The target is cysteine proteinase inhibitor 8 from the parasitic plant Striga asiatica; the sequence shown may be one domain of it. The binder is an antibody Fv, a heavy-chain and a light-chain variable domain.

Target sequence: MSCCGSSSSCSVGSSGRVPWKPILKPRDSKVVGFGKFAASEYSKTMASNNEYLDFKSVTQGATRQVGSRLYVWIEIRARDLGHGGSTDRWRMDLYEEGGEKYLTSATKINN

Starting design, heavy-chain then light-chain: VH: QVQLVESGPALVKPTQTLTLTCSFSGFSLSSDGYNDSWIRQPPGKALEWLALIENNDYKSYSSSLKTRLTISKDTSKSQVVLTMTNMDPVDTATYYCARLPSSFAIDDDDGDLWGRGTLVTVSS VL: QPVLTQPPSASGTPGQRVTISCSGSSSNSGRPLVSWYQQVPGTAPKLLIYGDSERPSGVPDRFSGSKSATSASLAISGLQSEDEADYYCAARGPRYQHPIVFGGGTKLTVL

Backbone model:
Amino acid sequence: MSCCGSSSSCSVGSSGRVPWKPILKPRDSKVVGFGKFAASEYSKTMASNNEYLDFKSVTQGATRQVGSRLYVWIEIRARDLGHGGSTDRWRMDLYEEGGEKYLTSATKINN
Amino acid sequence: QVQLVESGPALVKPTQTLTLTCSFSGFSLSSDGYNDSWIRQPPGKALEWLALIENNDYKSYSSSLKTRLTISKDTSKSQVVLTMTNMDPVDTATYYCARLPSSFAIDDDDGDLWGRGTLVTVSS
Amino acid sequence: QPVLTQPPSASGTPGQRVTISCSGSSSNSGRPLVSWYQQVPGTAPKLLIYGDSERPSGVPDRFSGSKSATSASLAISGLQSEDEADYYCAARGPRYQHPIVFGGGTKLTVL
């Protein structure tokens, strides 16, 4: 018997999909910690290009737990101290596993 | 039935602008966590990603080709359009459109979806 | 030059385990996530692995992915004749301006 949508004992989301969970409290200290990590890690990586992000806030994001790995995407506001000092929005993708965080992507949102 | 179909010219002369359209049909799913990409493959050669667009109109381009590429989306027509300027015989390839899980967000409801590809030959 | 290097070919006999490597971003960016695609000649590619090790619905569990700091591997256990195809890794490129890079592809021959 395949999983039915009305049964409380059915395995919901059983076939290869773990949904994203929206971040409801962007100012929560753990979420802010993800933002600070992402800005700091980007800055360390891009120091040779004189790119330094001064983290301001998280505006939105979501998380997705897959086994031991927590995937996170967040939109942050950050100021590029090396190039004109404007505050821009950045999309940051990262994951946390084994107590360590890894920045997987950082993209300035140009609008 | 969710379907992607590429359309555009099969033959283009050097220096002309190529316009390719990807038409979506039967698609009704939430699209958060996906992108719509164009990928090409010269005969017998590797895949090369060209451009993507996300539902929020975020766009990204291959760095080596970005001065020649423009991607846009018309949600009312369920279409994504790629324009590539100054075509050259080395651009001869099969061009695919695809709806892929975003490389920055991991949400794979139904996996990937590809059109069957359209061969574009650039020849004088 | 491409950022992701794959061996141009690989081979195995039915029932064996084969691995295909995907090495080496030259970039100082974060830890990009790796996907693997299968392409049977004359057809469009199909996603096998995303997020380094996750399988979409419908992909058999004999396909598995793993990643270290600078390289990734696709493993195919219980090799079957229908696994004969081209295999591509894909990942974010070395800079945040080129979000998707394909490896050069590996032609897998069975027998």

Residues are numbered sequentially along each chain, not by an antibody scheme. The site combines a helix face (target Tyr42, Thr45, Met46), loop residues Arg17 and Trp20, and a broad set of strands. Those strands offer aromatic rings (Tyr71, Trp73, Tyr95, Tyr102), positive charges (Arg64, Arg69, Arg91), negative charges (Asp93, Glu97) and a run of smaller residues from Leu103 to Thr107.

Structures and binding outcomes here are all computed; none is a laboratory measurement. Each variant is compared with the working design, the best so far, which at first is the starting design.

## Variant 1: heavy-chain Tyr58Leu

Problem: Position 58 sits in CDR-H2. What happens when its aromatic ring gives way to a smaller, greasy side chain?

Solution: Predicted affinity is essentially unchanged, and the working design stays as it is. Heavy-chain Tyr58 rests against target Thr107; Leu58 only grazes Thr107 and Lys108. The pose also shifts, bringing light-chain Tyr96 against target Thr45 while light-chain Glu54 leaves Val66. Perhaps these small gains and losses offset each other.

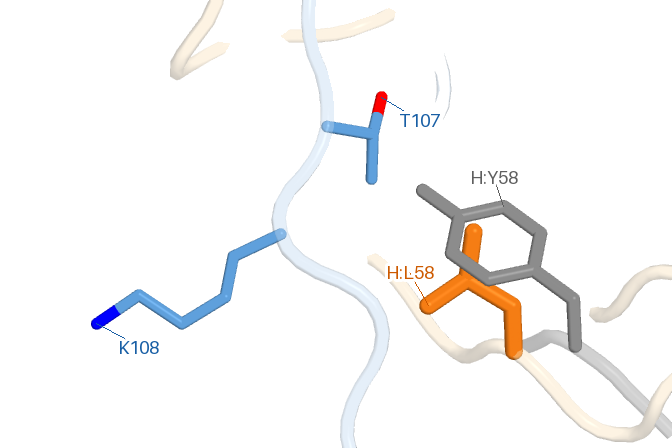
Heavy-chain Tyr58Leu beside target Thr107 and Lys108, with the old side chain gray, the new one orange and the target's residues blue. Here and below, any dashes link polar atoms that lie close in one sampled model; a bond that most other predictions lack is treated as absent in the text.

## Variant 2: light-chain Arg31Thr and Glu54Gly

Problem: Two charged light-chain residues, one in CDR-L1 and one in CDR-L2, are replaced by small uncharged ones. Can the interface spare them?

Solution: Predicted affinity is far lower, so the pair is not kept. In the working design, light-chain Arg31 lies on target Tyr102 and shares a backbone-to-backbone hydrogen bond with Leu103, while light-chain Glu54 forms a salt bridge with Arg64 and touches Val66. With both substitutions, the model finds no reliable placement. Losing Glu54's negative charge near a positive target residue may contribute, but the pair cannot be split.

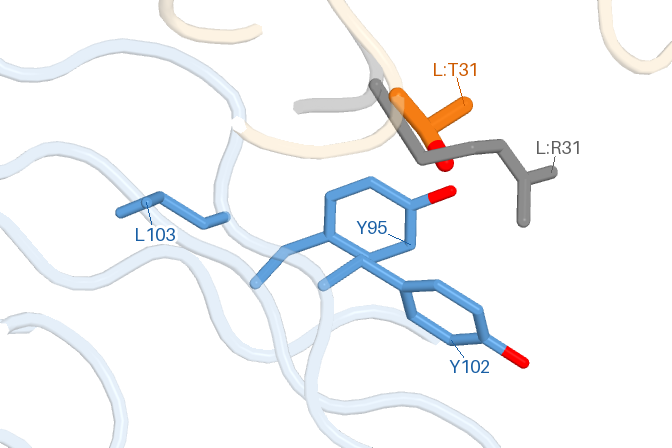
Light-chain Arg31Thr, shown with target Tyr95, Tyr102 and Leu103.

## Variant 3: heavy-chain Phe104Lys and light-chain Arg31Gly

Problem: Now CDR-H3 exchanges a ring for a positive charge, while light-chain position 31 loses its side chain altogether. Does the design hold?

Solution: It does: predicted affinity stays level, and the working design is retained. Heavy-chain Phe104 sits against target Asp93, whereas Lys104 moves to Arg91, an unpromising neighbor for another positive charge. Light-chain Gly31 keeps only faint contact with Tyr95 and Thr104, and the pose shifts. Why this costs nothing is not clear from the contacts, but losing Arg31 is evidently not always ruinous.

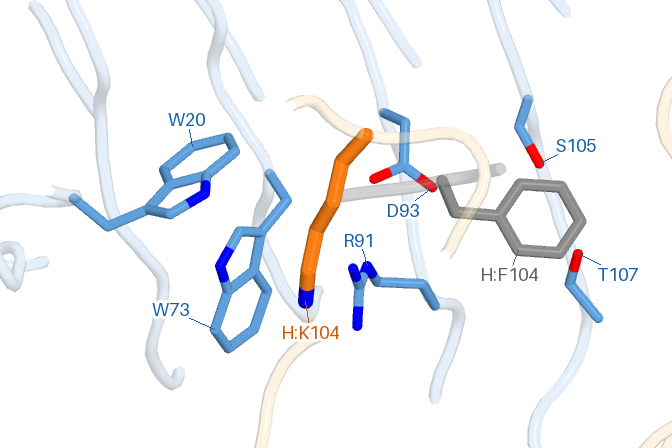
Heavy-chain Phe104Lys among target Trp20, Trp73, Arg91, Asp93, Ser105 and Thr107.

## Variant 4: heavy-chain Phe104His and Ile106Asp

Problem: Two greasy CDR-H3 residues become polar. Is the loop's hydrophobic character essential?

Solution: Apparently not, since this variant is expected to bind about as strongly as the working design, which remains in place. Heavy-chain His104 leaves target Asp93 for Arg91. At position 106, the backbone hydrogen bond moves from Trp20 to Arg17, and light-chain Arg92 loses its hydrogen bond to Ser105. Asp106 places a negative charge near positive Arg17, which may help offset the losses.

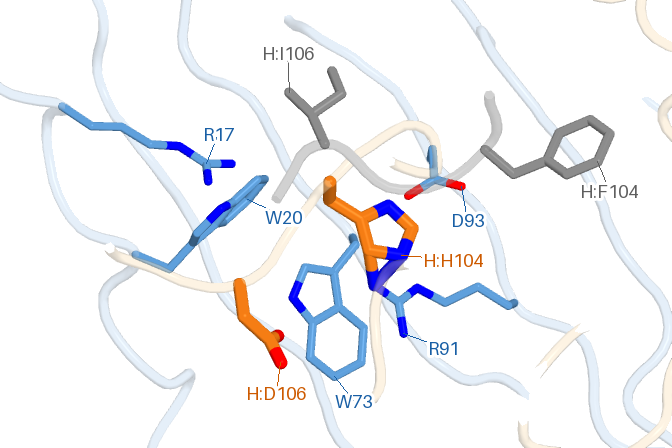
Heavy-chain Phe104His and Ile106Asp near target Arg17, Trp20, Trp73, Arg91 and Asp93, with the old binder laid onto the new pose.

## Variant 5: heavy-chain Phe104Trp and Ile106Val

Problem: The same two CDR-H3 positions stay hydrophobic here, one growing and one shrinking. Does a bigger ring find more to hold?

Solution: No change in affinity is predicted, and the working design carries on. Heavy-chain Trp104 has no lasting target contact in place of Phe104's contact with Asp93. Val106 loses the backbone hydrogen bond to Trp20 and just reaches Arg17. The pose shifts, and light-chain Tyr96 gains target Met46, a possible compensation.

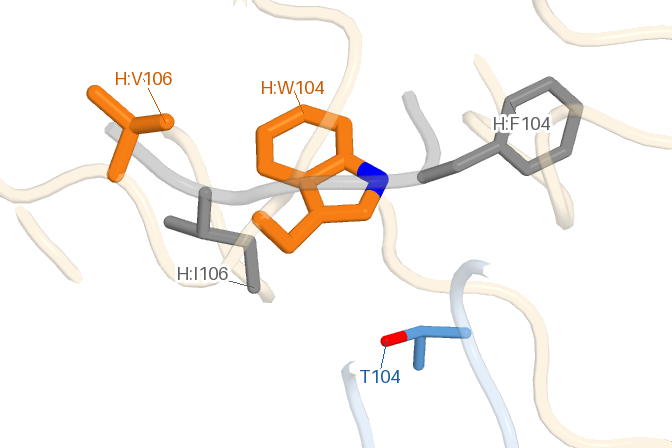
Heavy-chain Phe104Trp and Ile106Val near target Thr104, with the old binder laid onto the new pose.

## Variant 6: light-chain Arg31Tyr and Asp52His

Problem: In CDR-L1 an arginine becomes a tyrosine, and in CDR-L2 an aspartate becomes a histidine. Can rings replace charges?

Solution: This variant is expected to be a far weaker binder, and it is set aside. Light-chain Asp52 normally forms a salt bridge with target Arg69, while Arg31 contacts Tyr102 and Leu103. After the substitutions, no trustworthy arrangement emerges. Histidine cannot supply aspartate's negative charge opposite Arg69, a likely part of the problem, though Arg31Tyr may share the blame.

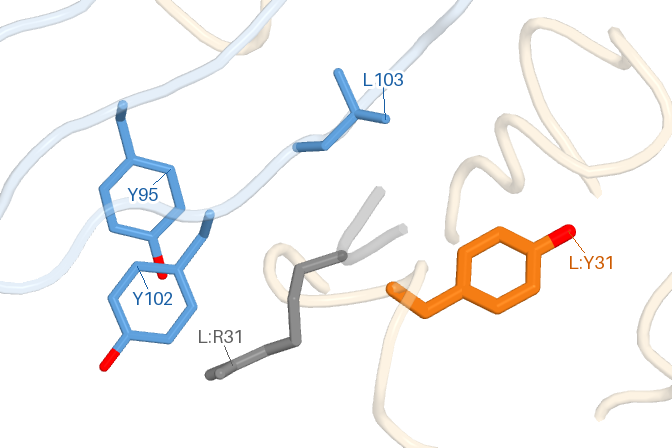
Light-chain Arg31Tyr with target Tyr95, Tyr102 and Leu103.

## Variant 7: light-chain Gly51Ser

Problem: Gly51, in CDR-L2, has no side chain. Does adding a small polar one matter?

Solution: Predicted affinity barely moves, so the working design is still the starting one. Light-chain Gly51 makes a backbone hydrogen bond to target Tyr71; Ser51 loses it and lightly brushes Arg69 and Tyr71. The added group is small, which may be why the change is tolerated.

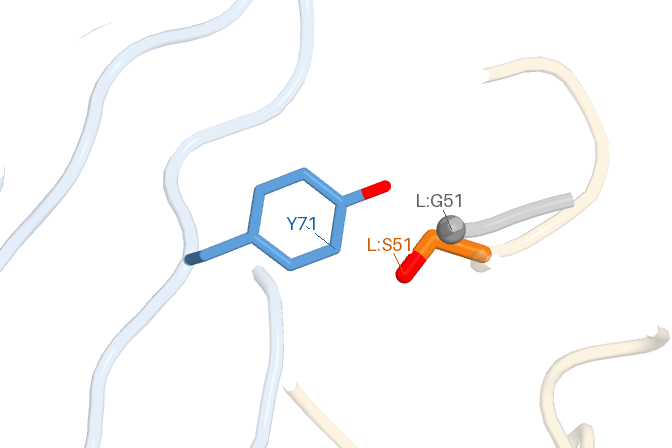
Light-chain Gly51Ser beside target Tyr71.

## Variant 8: heavy-chain Asp110Tyr and light-chain Gln97Arg

Problem: Neither Asp110, in CDR-H3, nor Gln97, in CDR-L3, has a steady target contact. Can changing such residues matter?

Solution: Predicted affinity rises, and both substitutions enter the working design. Heavy-chain Tyr110 still makes no steady contact, and light-chain Arg97 only skims target Tyr42, Met46 and Ala106. The pose shifts: heavy-chain Ser103 gains a hydrogen bond to Thr104, light-chain Arg31 a backbone one to Tyr95, and light-chain Tyr96 a contact with Thr104. Heavy-chain Tyr58, light-chain Glu54 and light-chain Arg92 each lose a contact. The resettled pose may explain the gain, but neither substitution can claim it alone.

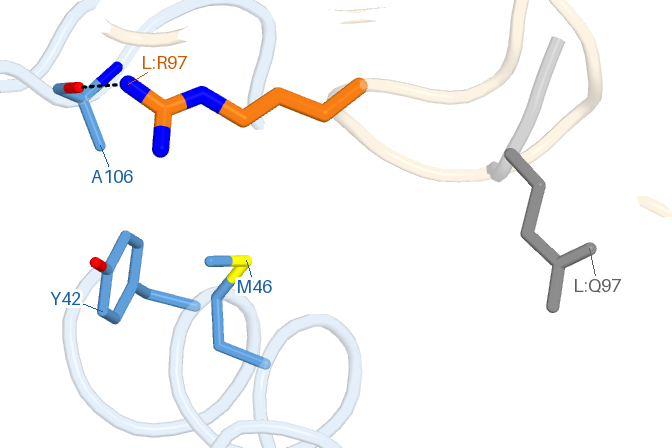
Light-chain Gln97Arg near target Tyr42, Met46 and Ala106, with the old binder laid onto the new pose.

## Variant 9: light-chain Tyr96Phe

Problem: In CDR-L3, this substitution keeps the ring and removes only its hydroxyl. Is that a loss?

Solution: Quite the reverse: the substitution is expected to enhance affinity, and Phe96 joins the working design. Light-chain Tyr96 touches target Thr45, Leu103, Thr104 and Ser105; Phe96 keeps all four and adds Tyr42 and Ala106. A less polar ring probably suits this largely uncharged patch better.

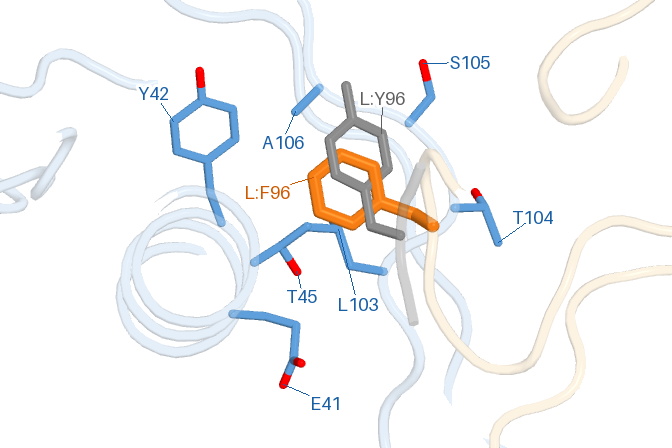
Light-chain Tyr96Phe among target Glu41, Tyr42, Thr45, Leu103, Thr104, Ser105 and Ala106.

## Variant 10: heavy-chain Asn56Ser and light-chain His98Gln

Problem: Asn56, in CDR-H2, and His98, in CDR-L3, become other polar residues. What can such modest exchanges do?

Solution: Predicted affinity is far higher, and the working design takes up both. Yet heavy-chain Asn56 only brushes target Ala106 and Thr107, Ser56 has no steady contact, and position 98 has none before or after. Elsewhere, light-chain Lys67 gains a salt bridge with Glu97, while heavy-chain Ser103 loses its hydrogen bond to Thr104. The new charge pair may help, but the contacts do not account for so large a gain, nor do they divide the credit.

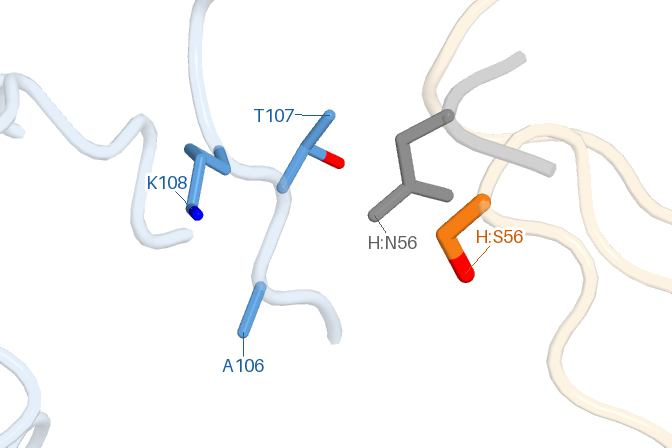
Heavy-chain Asn56Ser near target Ala106, Thr107 and Lys108.

## Variant 11: heavy-chain Ser103Arg

Problem: Position 103 lies in CDR-H3 near target Asp93. Would a long, positive side chain improve on serine?

Solution: Predicted affinity is about the same, and Ser103 stays. Heavy-chain Ser103 already hydrogen-bonds to Asp93. Arg103 makes a salt bridge there and a hydrogen bond to Thr107, but also crowds Arg91, a like charge. Contacts from heavy-chain Asp32 to Thr107 and Ala105 to Asp93 disappear. Attraction and repulsion may roughly cancel.

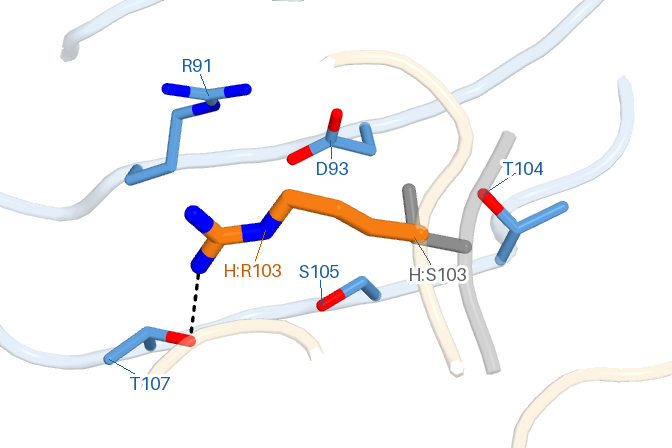
Heavy-chain Ser103Arg with target Arg91, Asp93, Thr104, Ser105 and Thr107.

## Variant 12: light-chain Phe96Ser

Problem: What if the CDR-L3 ring at position 96 is replaced by a small polar group?

Solution: The substitution is expected to reduce affinity severely, and Phe96 is kept. Light-chain Phe96 touches six target residues, from Tyr42 and Thr45 to the stretch Leu103 to Ala106; Ser96 just reaches Ala106. The pose shifts, and new contacts from heavy-chain Phe104 to Trp20, Asp93 and Leu94 do not rescue it. Serine is probably too small and too polar to fill the ring's place.

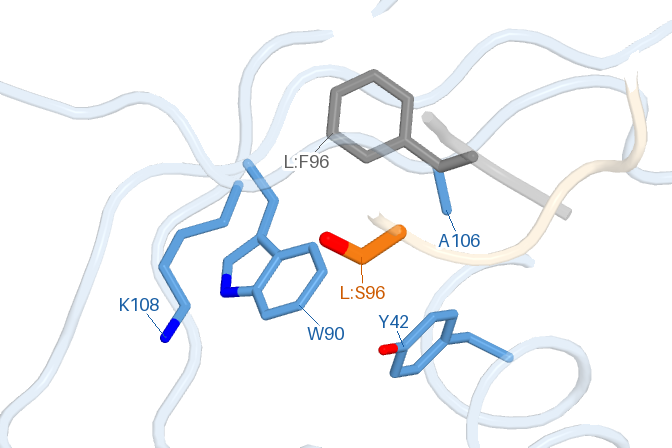
Light-chain Phe96Ser with target Tyr42, Trp90, Ala106 and Lys108, the old binder laid onto the new pose.

## Variant 13: light-chain Gly51Asn

Problem: Serine at this CDR-L2 position made little difference in the starting design. Will the larger asparagine be accepted now?

Solution: Predicted affinity falls, and glycine remains. Light-chain Gly51 now has a backbone hydrogen bond to target Arg69; Asn51 gives it up and sits against Tyr71. Heavy-chain Ala105 also loses contacts with Trp20 and Trp73 and its backbone hydrogen bond to Arg91. Asparagine's greater size may disturb the fit, since losing a backbone bond here was harmless with serine.

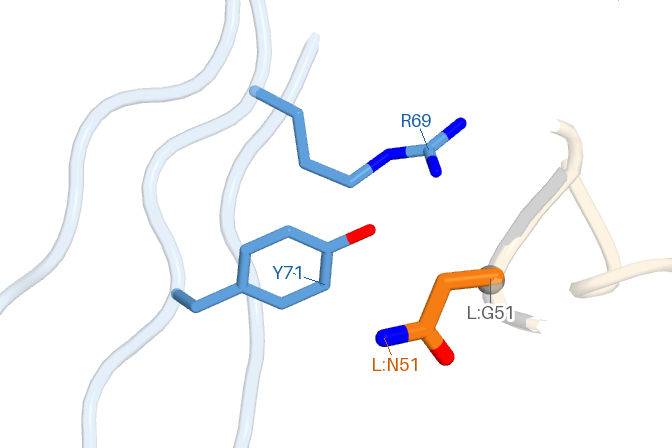
Light-chain Gly51Asn with target Arg69 and Tyr71.

## Variant 14: heavy-chain Phe104Tyr and light-chain Ser53Ala

Problem: CDR-H3 gains a hydroxyl on its ring and CDR-L2 loses one. Does either matter?

Solution: The pair leaves predicted affinity where it was, and neither is adopted. Heavy-chain Tyr104 keeps Phe104's contact with target Tyr71 and adds Thr104. Light-chain position 53 has no steady contact either way. Light-chain Lys67 loses its salt bridge with Glu97, which may offset the additions.

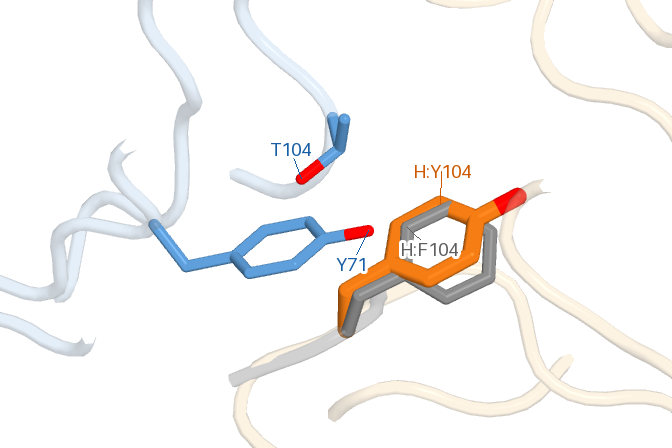
Heavy-chain Phe104Tyr beside target Tyr71 and Thr104.

## Variant 15: heavy-chain Asp108Ser and light-chain Asp52Phe

Problem: Two aspartates disappear, one from CDR-H3 and one from CDR-L2. Which contacts depend on them?

Solution: This variant is expected to be a weaker binder, and both aspartates stay. Light-chain Asp52 holds target Arg69 by a salt bridge; Phe52 still touches Arg69 but has no charge to pair with it, a plausible cause of the loss. Heavy-chain Asp108 has no steady contact, and Ser108 only grazes Arg17. The two effects remain unseparated.

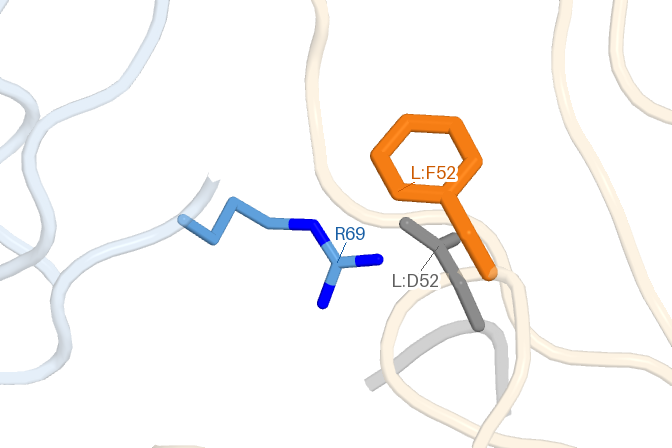
Light-chain Asp52Phe beside target Arg69.

## Variant 16: heavy-chain Ser103Asp and light-chain Phe96Ile

Problem: CDR-H3 gains a negative charge, while CDR-L3 trades its ring for a branched hydrophobic chain. Is greasiness alone enough at position 96?

Solution: Predicted affinity is lower, and the working design stands. Light-chain Ile96 keeps target Tyr42, Thr45, Leu103 and Thr104 but loses Ser105 and Ala106. Heavy-chain Asp103 gives up Asp93, perhaps because like charges repel, and makes a backbone hydrogen bond to Arg17. The pose shifts too, so neither substitution can be blamed alone.

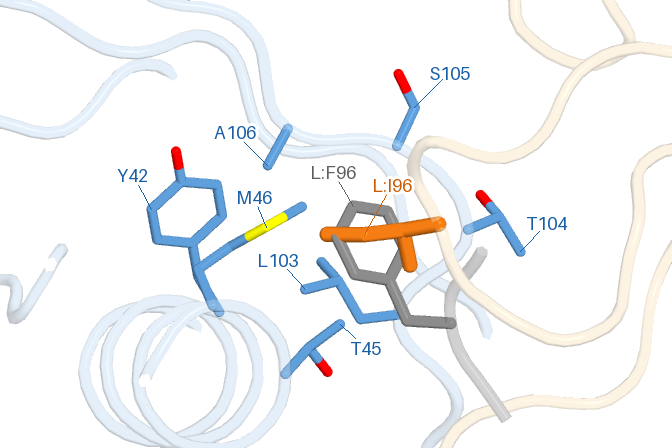
Light-chain Phe96Ile among target Tyr42, Thr45, Met46, Leu103, Thr104, Ser105 and Ala106.

## The best design

The overall best is the variant 10 design, with heavy-chain Asn56Ser and Asp110Tyr and light-chain Tyr96Phe, Gln97Arg and His98Gln. Its predicted affinity is far higher than the starting design's.

Final design, heavy-chain then light-chain: VH: QVQLVESGPALVKPTQTLTLTCSFSGFSLSSDGYNDSWIRQPPGKALEWLALIENSDYKSYSSSLKTRLTISKDTSKSQVVLTMTNMDPVDTATYYCARLPSSFAIDDDYGDLWGRGTLVTVSS VL: QPVLTQPPSASGTPGQRVTISCSGSSSNSGRPLVSWYQQVPGTAPKLLIYGDSERPSGVPDRFSGSKSATSASLAISGLQSEDEADYYCAARGPRFRQPIVFGGGTKLTVL

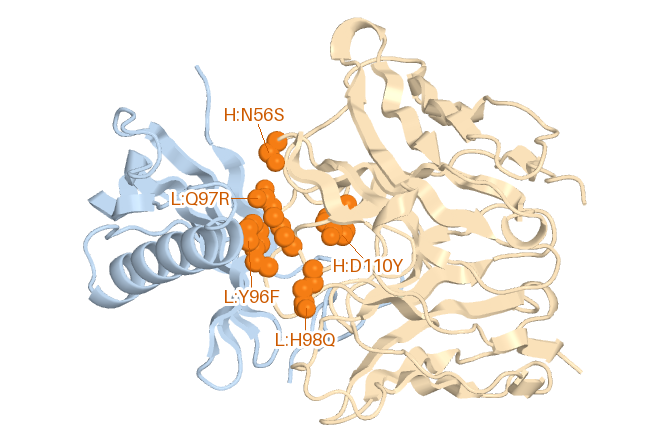
The whole final complex, target pale blue and binder pale orange, with side chains that differ from the start as orange spheres.

## What this target wants from a binder

The predictions favor an aromatic, weakly polar side chain at light-chain position 96, against target Tyr42, Thr45 and Leu103 to Ala106. Phenylalanine does better than tyrosine, and serine is much worse; isoleucine also falls short, though alongside another substitution.

In CDR-L2, they favor negative charge facing the target's arginines: light-chain Asp52 toward Arg69, and Glu54 toward Arg64 and Arg17. Every variant lacking either charge does worse, but always with a second substitution present. Between them and the heavy chain, light-chain position 51 is best kept small: serine is tolerated in the starting design, asparagine is not in the later one.

In CDR-H3, a small polar Ser103 suits target Asp93; arginine brings no gain, and aspartate appears only in a weaker pair. Heavy-chain position 104 tolerates many side chains, so it offers little leverage. Light-chain Arg31 is uncertain, as its replacements fare differently with different partners.

What to avoid, then, is a small polar residue at light-chain 96, loss of CDR-L2's negative charges, and bulk at light-chain 51. Residues with little direct contact still deserve attention: two pairs of them accompany predicted gains that the contacts only partly explain.